The target is ureidoglycolate hydrolase from Bacillota, possibly a single domain of the enzyme.

Target sequence: MRRIRIEELSLEAFSPFGTYLNPLDCGPALGARDDQEPVRFYPDRILLLFEHSNIVSISPLVLEPREPVVSVTEIHTHTEEAIGGFTRDVVFHVGPAGNTEPDPGLFRAFRLPAGWWVRIRRGVWHHAPFVVGSEATVGIVVLPPATYTSDCHVVELEEGIAIEK

The site consists mostly of loops, including target residues C26 to A32, P43 to R45 and P96 to G98. It also takes in a helix bearing L11, E12 and S15, an arginine cluster (R119, R121, R122), and a patch around L106. The binder is a 64-residue minibinder with two helices.

Starting sequence: QKDKNKLNPVQKKYLKIDIKQLKVLIKLYDDADDDDDDDDSEIFEEIKEYFQNKLKIFEKVLAR

Computed backbone of the complex, before any changes:
């Protein structure tokens, strides 16, 4: 069984696959220099490209604890995807865009801390994350409507990939 | 042996698109500084710098 180690998100490490957001540390607020303002707005930290829709779908994703073995992966070739807002840390895999078959030797894994968001680019291989720990979590997926029926190519891997701490 | 950090042509294409979008975003904030009344330019300057730093990192990755 292949094994991949969990990496921490950074702009340099994740930039081959997409971008991410820590809502508690994401640069300066709009219009205010004083971090003590009771309302602080941080615009444009994630930009999400949809080629064929100007309508956004918000979908809850519930994750029960399970063994962190990647056995299924998928791509969307005409949309990007944002995932985040989980109440607990999760780990997830990504594989490089550009192929219609996944290459498990190029897969990487990252930790998405609770409350953070990730944006994955078109064609990046991925699937549902794994919650860290023994308790379920819920997060949010942002896609165009009906992506699962119209822009989703799913592949079952011949050999699982263990995500290790 | 494959190098997991090496970008393929599609990854480079999409990173270039991100770089272009960051440049557009920076220009939109730069154009907002053209108000003749004042000092909002300091505030937009910090936001522009934040996005410019992200842009520099993406350009570094692209150049690998």
């Amino acid at each position: 069984m292949r094994r991949i180690r969990i990496e921490e998100l950074s702009l340099e490490a994740f930039s081959p696959f997409g971008t991410y957001l820590n809502p508690l540390d994401c640069g300066p607020a709009l219009g205010a220099r004083d971090d003590q303002e009771p309302v602080r707005f941080y615009p444009d930290r994630i930009l999400l490209l949809f080629e064929h829709s100007n309508i956004v779908s918000i979908s809850p994703l519930v994750l029960e604890p399970r063994e962190p073995v990647v056995s299924v992966t998928e791509i969307h070739t005409h949309t990007e995807e944002a995932i985040g807002g989980f109440t607990r840390d999760v780990v997830f895999h990504v594989g490089p865009a550009g192929n219609t078959e996944p290459d498990p030797g190029l897969f990487r894994a990252f930790r998405l801390p609770a409350g953070w968001w990730v944006r994955i680019r078109r064609g990046v291989w991925h699937h549902a994350p794994f919650v860290v720990g023994s308790e379920a979590t819920v997060g949010i997926v942002v896609l165009p409507p009906a992506t699962y029926t119209s822009d989703c190519h799913v592949v079952e891997l011949e050999e699982g990939i263990a995500i290790e701490k | 042996q494959k190098d997991k950090n090496k970008l393929n042509p599609v990854q480079k294409k999409y990173l270039k698109i991100d770089i272009k979008q960051l440049k557009v975003l920076i220009k939109l904030y730069d154009d907002a500084d053209d108000d003749d009344d004042d000092d909002d330019s300091e505030i937009f300057e910090e936001i522009k710098e934040y996005f410019q730093n992200k842009l520099k990192i993406f350009e570094k990755v692209l150049a690998r």

All structures and outcomes here are computed predictions, not measurements. Each step makes substitutions in the parent, the best design so far, and is compared with it.

## Step 1: K4W+V10E+K54M

Binder K4 lies against target L106 and R108, V10 against A97 and G98, and K54 against L11. The variant is inferior by the score and is dropped. W4 keeps target R108 but loses L106, while E10 and M54 keep their partners. The lost contact may matter, but no substitution is isolated.

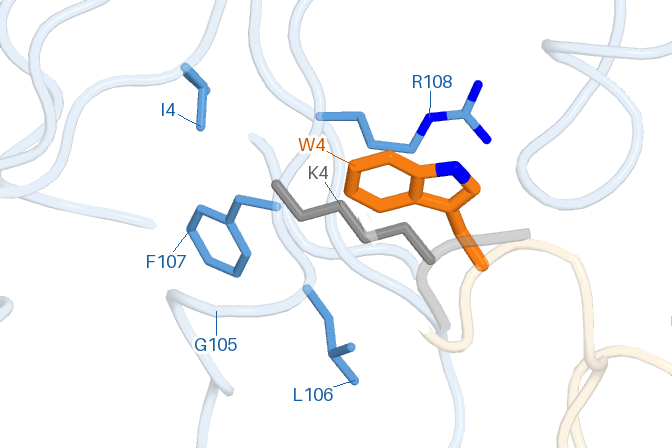
K4W near target L106 and R108, with the old side chain gray, the new one orange and target residues blue. In every panel, a dashed line is a polar contact in that particular model; some don't hold up in repeat predictions, and the text doesn't count them.

## Step 2: E46L

E46, in the binder's second helix, rests on target P28. The score is essentially unchanged, so the parent stays. Leucine touches the same proline, suggesting that this contact neither needs a charge nor gains from a hydrophobic side chain.

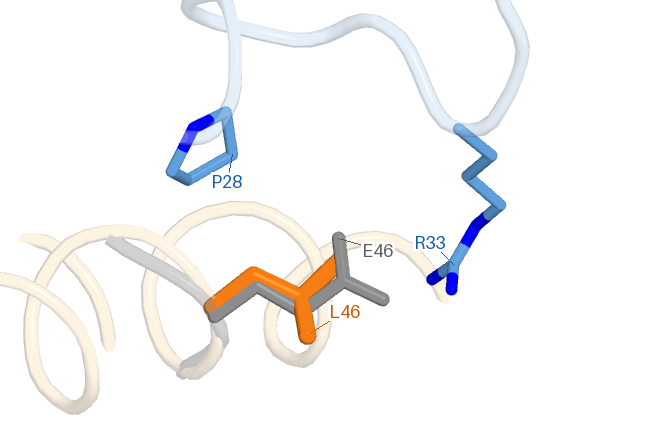
E46L beside target P28 and R33.

## Step 3: F58E

F58, late in the second helix, contacts target S15 and T19. By the score, glutamate is inferior, and it is not kept. E58 forms a salt bridge with target R121, which apparently does not make up for the ring's lost packing.

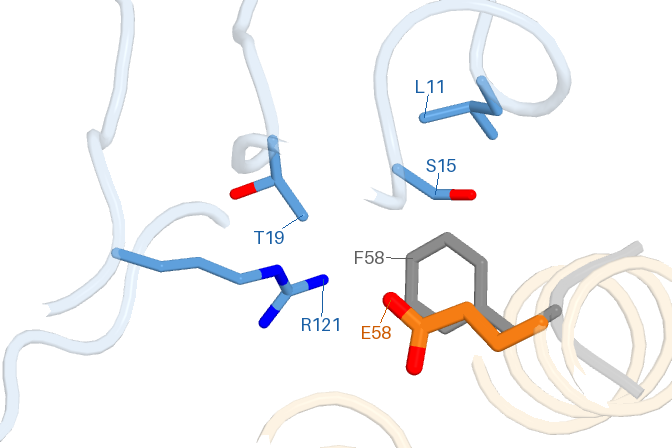
F58E among target L11, S15, T19 and R121.

## Step 4: D3T+V10T+I47Q

Binder D3 has no steady partner, V10 touches target A97 and G98, and I47 touches P28 and L30. This combination scores level with the parent and is set aside. The threonines change no contacts. Q47 hydrogen-bonds to target R45 and the backbone of P28 and A29, and lies against L30 and P43, yet these bonds bring no net gain here.

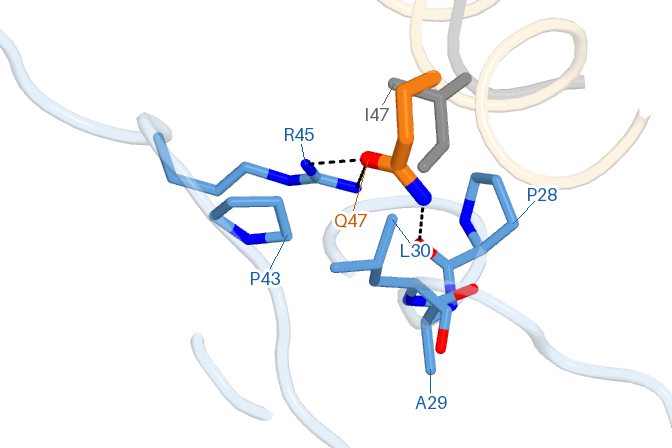
I47Q with target P28, A29, L30, P43 and R45.

## Step 5: F58M

Methionine replaces the binder ring that covers target S15 and T19. The result is about even, and F58 stays. M58 reaches target L11 instead, so a flexible hydrophobic side chain seems an adequate stand-in.

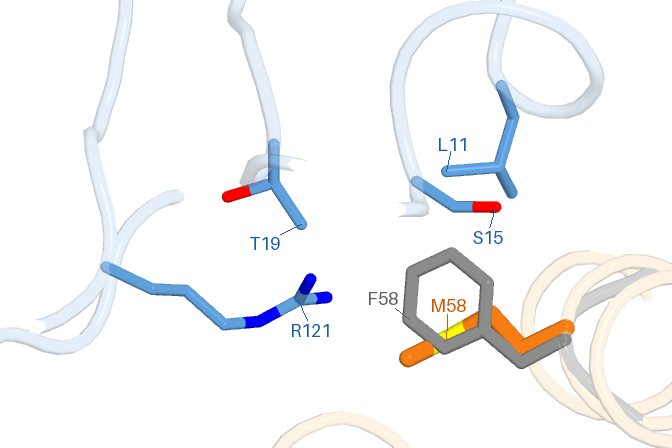
F58M near target L11, S15 and T19.

## Step 6: V10Y+D18W+K60H

Binder V10 sits on target A97 and G98, and K60 pairs with target E12. D18, in the first helix, forms salt bridges with target R119 and R121, close to the like-charged E80. The variant is far inferior by the score and is discarded. It cannot be placed reliably on the target. Losing the salt bridges of D18 is one plausible cause.

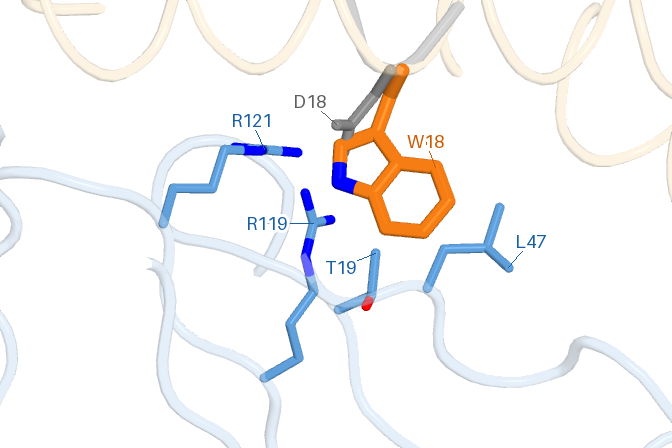
D18W laid onto the parent's pose, near target R119 and R121.

## Step 7: N5D+N8V+L15S

Binder N8 hydrogen-bonds to the backbone of target A97, while N5 grazes target R108 and L15 grazes S15 and R121. The score rates this variant far inferior, leaving the parent in place. Its position on the target is uncertain. Valine cannot make the side-chain bond of N8, and serine may weaken the first helix, so either could contribute.

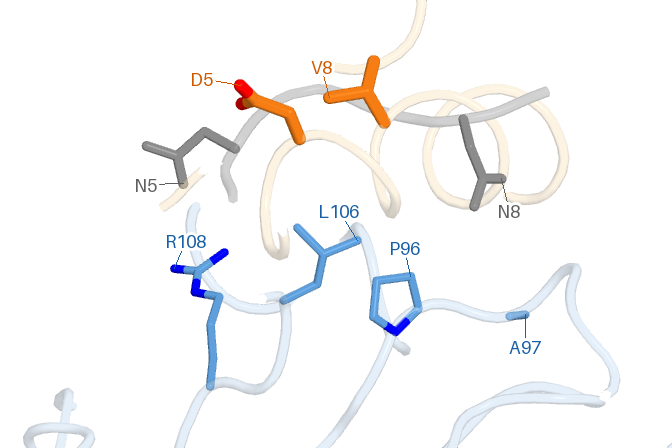
N8V and N5D laid onto the parent's pose, near target A97 and R108.

## Step 8: Y14W+D18N+F51M

Binder Y14 contacts target A97 and R122, D18 bridges R119 and R121, and F51 touches D44. Far inferior by the score, this variant is also dropped. No dependable binding mode emerges. As in step 6, position 18 loses its charge, though the two aromatic positions could share the blame.

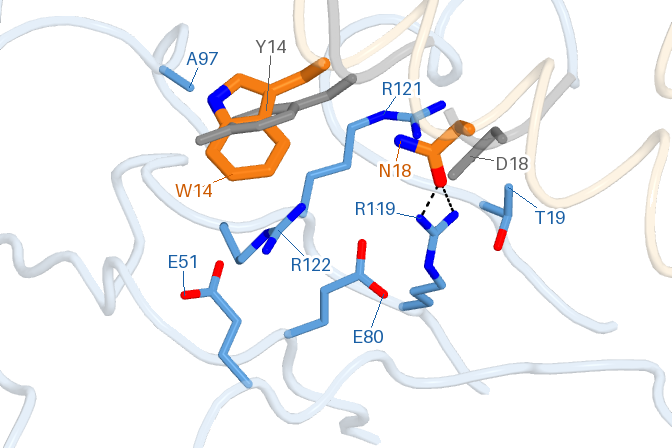
D18N and Y14W with target A97, R119, R121 and R122.

## Step 9: K4F+I17W+F58H

Binder K4 touches target L106 and R108, I17 only brushes R122, and F58 covers S15 and T19. The trio proves far inferior by the score and is rejected. F4 keeps the same partners, W17 reaches target L49, and H58 retains only S15. Extra bulk at 17 or polarity at 58 may be responsible, but the contacts do not explain so large a drop.

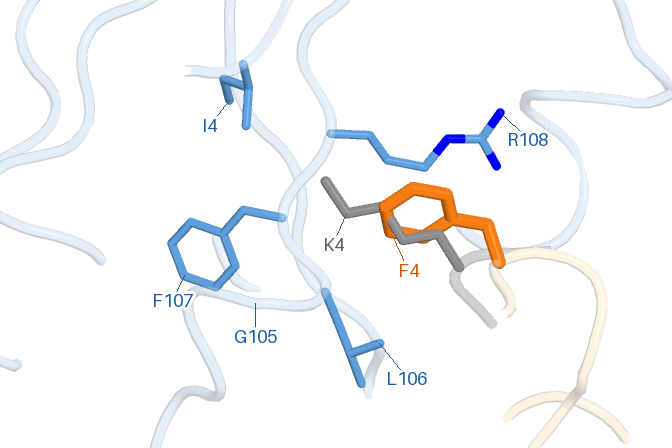
K4F beside target L106, F107 and R108.

## Step 10: K2R

K2, in the binder's opening loop, forms a salt bridge with target D103 and touches L106. The score hardly moves, and the parent stays. Arginine reproduces both contacts, so either positive side chain appears to serve.

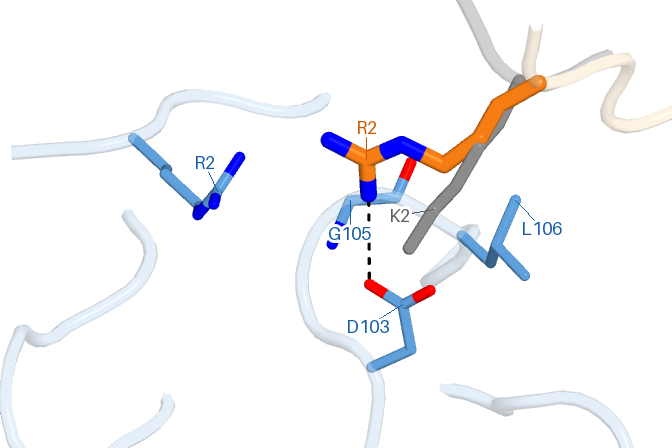
Binder K2R near target D103 and L106.

## Step 11: N5D

N5, in the same loop, makes marginal contact with target R108. The variant is comparable to the parent and is not adopted. D5 finds no steady partner despite its opposite charge. This suggests that the drop in step 7 involves N8V, L15S or the combination.

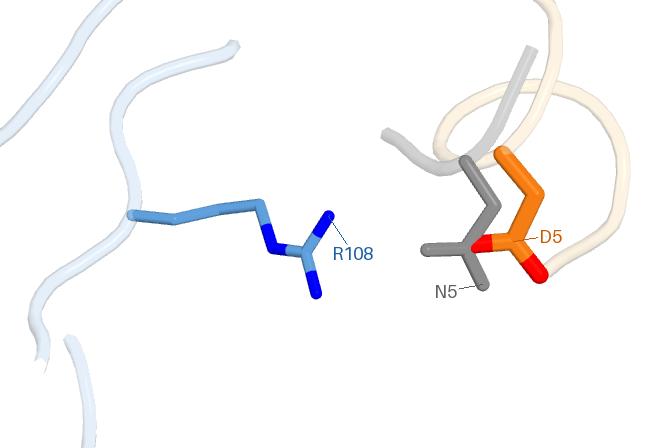
N5D with target R108.

## Step 12: K2A+Y14K+I43G

Binder K2 engages target D103 and L106, Y14 lies on A97 and R122, and I43 on G31. By the score the variant is far inferior, and it is abandoned. A2 loses its contacts, and G43 scarcely reaches the target. K14 touches target A97 and R121 and bonds to the backbone of R122, but brings positive charge close to that arginine. Binder N8 also loses its hydrogen bond. Repulsion and lost packing may both contribute.

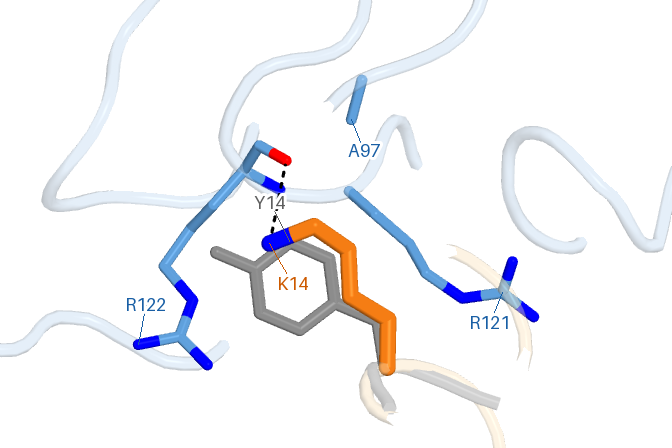
Y14K among target A97, R121 and R122.

## Step 13: L25R

L25, in the binder's first helix, rests against target D44. Variant and parent score about equally, so leucine remains. R25 bonds to the backbone of target D44 and reaches L47, but binder Y29 and F51 lose D44, and E46 loses P28. The gains and losses plausibly cancel.

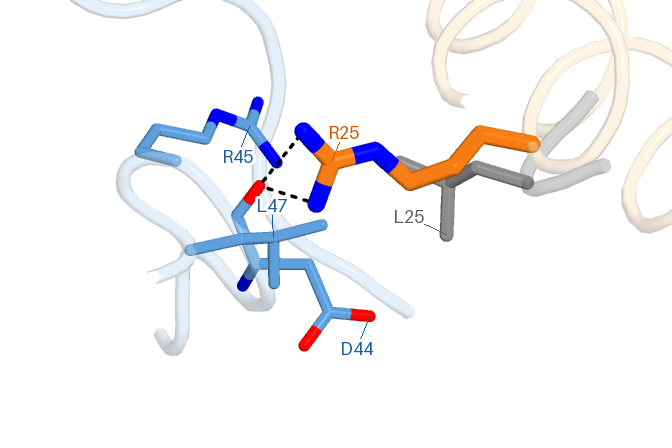
L25R beside target D44, R45 and L47.

## Step 14: D18T

This substitution removes the binder carboxylate that bridges target R119 and R121. It is far inferior by the score, and D18 stays. T18 manages only a hydrogen bond to R121. With nothing else substituted, the loss points to the salt bridges mattering much more than any repulsion from target E80, which also fits steps 6 and 8.

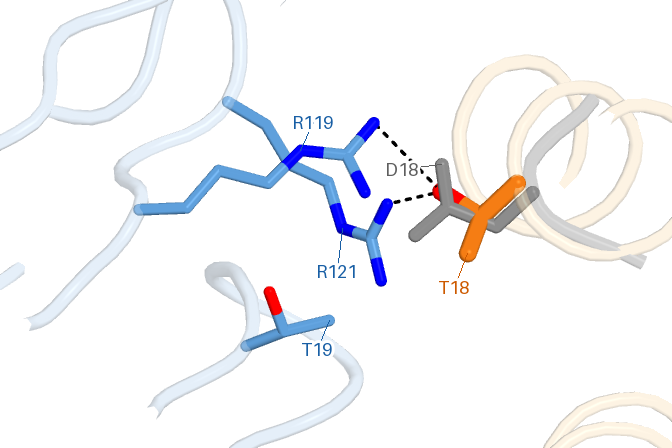
D18T with target T19, R119 and R121.

## Step 15: K2R+I17E+I47Q

Binder K2 contacts target D103 and L106, I17 skims R122, and I47 lies on P28 and L30. The variant is superior by the score and becomes the parent, with all three substitutions. E17 forms a salt bridge with target R122, Q47 repeats its hydrogen bonds from step 4, and binder R2 has no steady contact in this model. K2R alone and I47Q in other company made no difference, so the new salt bridge is an attractive explanation, but I17E is not tested alone.

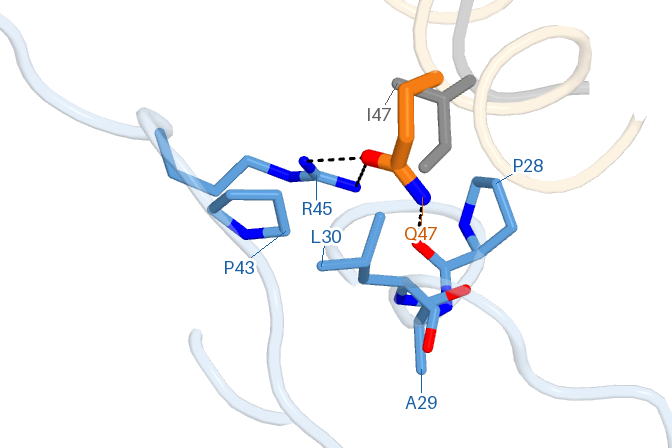
I47Q among target P28, A29, L30, P43 and R45.

## Step 16: F58M

In the new parent, F58 touches target L11, S15 and T19. Methionine again scores on a par with it and is not kept. M58 contacts only L11, supporting the idea that hydrophobic character matters more here than the ring itself.

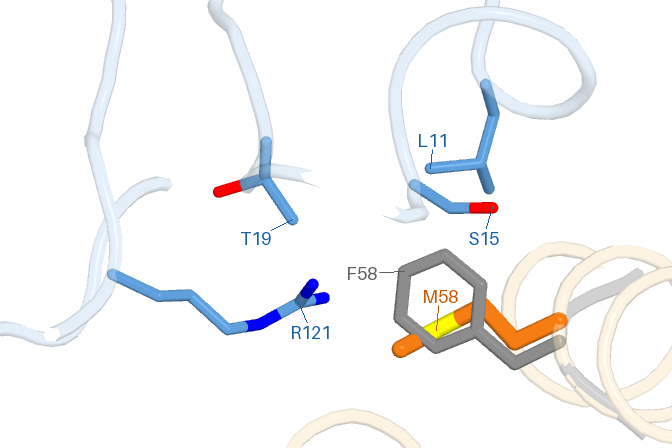
F58M with target L11, S15, T19 and R121.

## Step 17: K54P

K54, within the binder's second helix, lies against target L11. Proline is superior by the score and is carried forward. P54 hardly reaches L11, binder I43 trades its packing against target G31 for a backbone-to-backbone hydrogen bond, and binder V61 loses target E12. Proline tends to bend or break helices, so it may reposition this one favorably, though the contacts alone do not settle the reason.

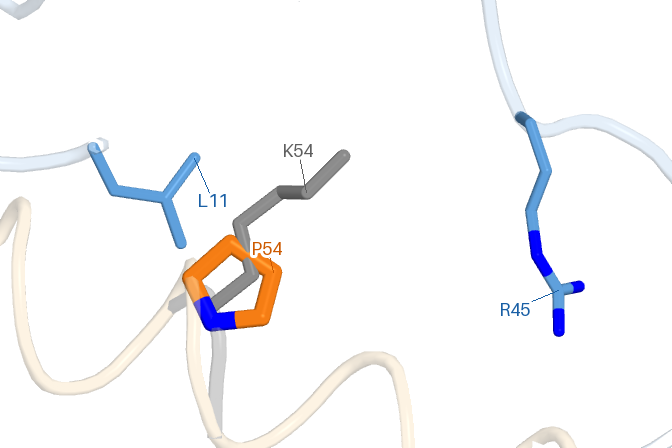
K54P near target L11 and R45.

## The final design and what the target wants

The best design is the start plus K2R+I17E+I47Q+K54P. It is superior to the start by the score, and its interface is predicted with confidence. In this model, binder R2 does contact target D103 and L106.

Final sequence: QRDKNKLNPVQKKYLKEDIKQLKVLIKLYDDADDDDDDDDSEIFEEQKEYFQNPLKIFEKVLAR

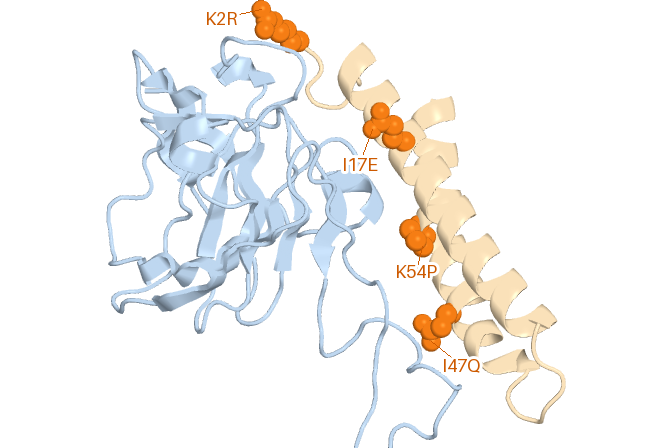
The final complex, with the target pale blue, the binder pale orange and side chains that differ from the start as orange spheres.

The predictions favor acidic side chains on the first helix, facing the target's arginine cluster. The clearest case is binder D18 against target R119 and R121, while E17 against R122 is supported only in combination. Nearby, binder N8 and Y14 hold target A97 and seem worth preserving, though neither is substituted alone.

On the second helix, the predictions favor a hydrophobic residue at 58, either phenylalanine or methionine, and proline over lysine at 54 in this scaffold. Glutamine at 47 suits the backbone of target P28 and A29, although its separate benefit is unproven. Binder positions 2, 5, 25 and 46 tolerate the single substitutions tried.

Above all, the predictions argue against removing the charge at binder position 18. They also disfavor glutamate at 58 and, less certainly, positive charge at 14 or a bulky ring at 17.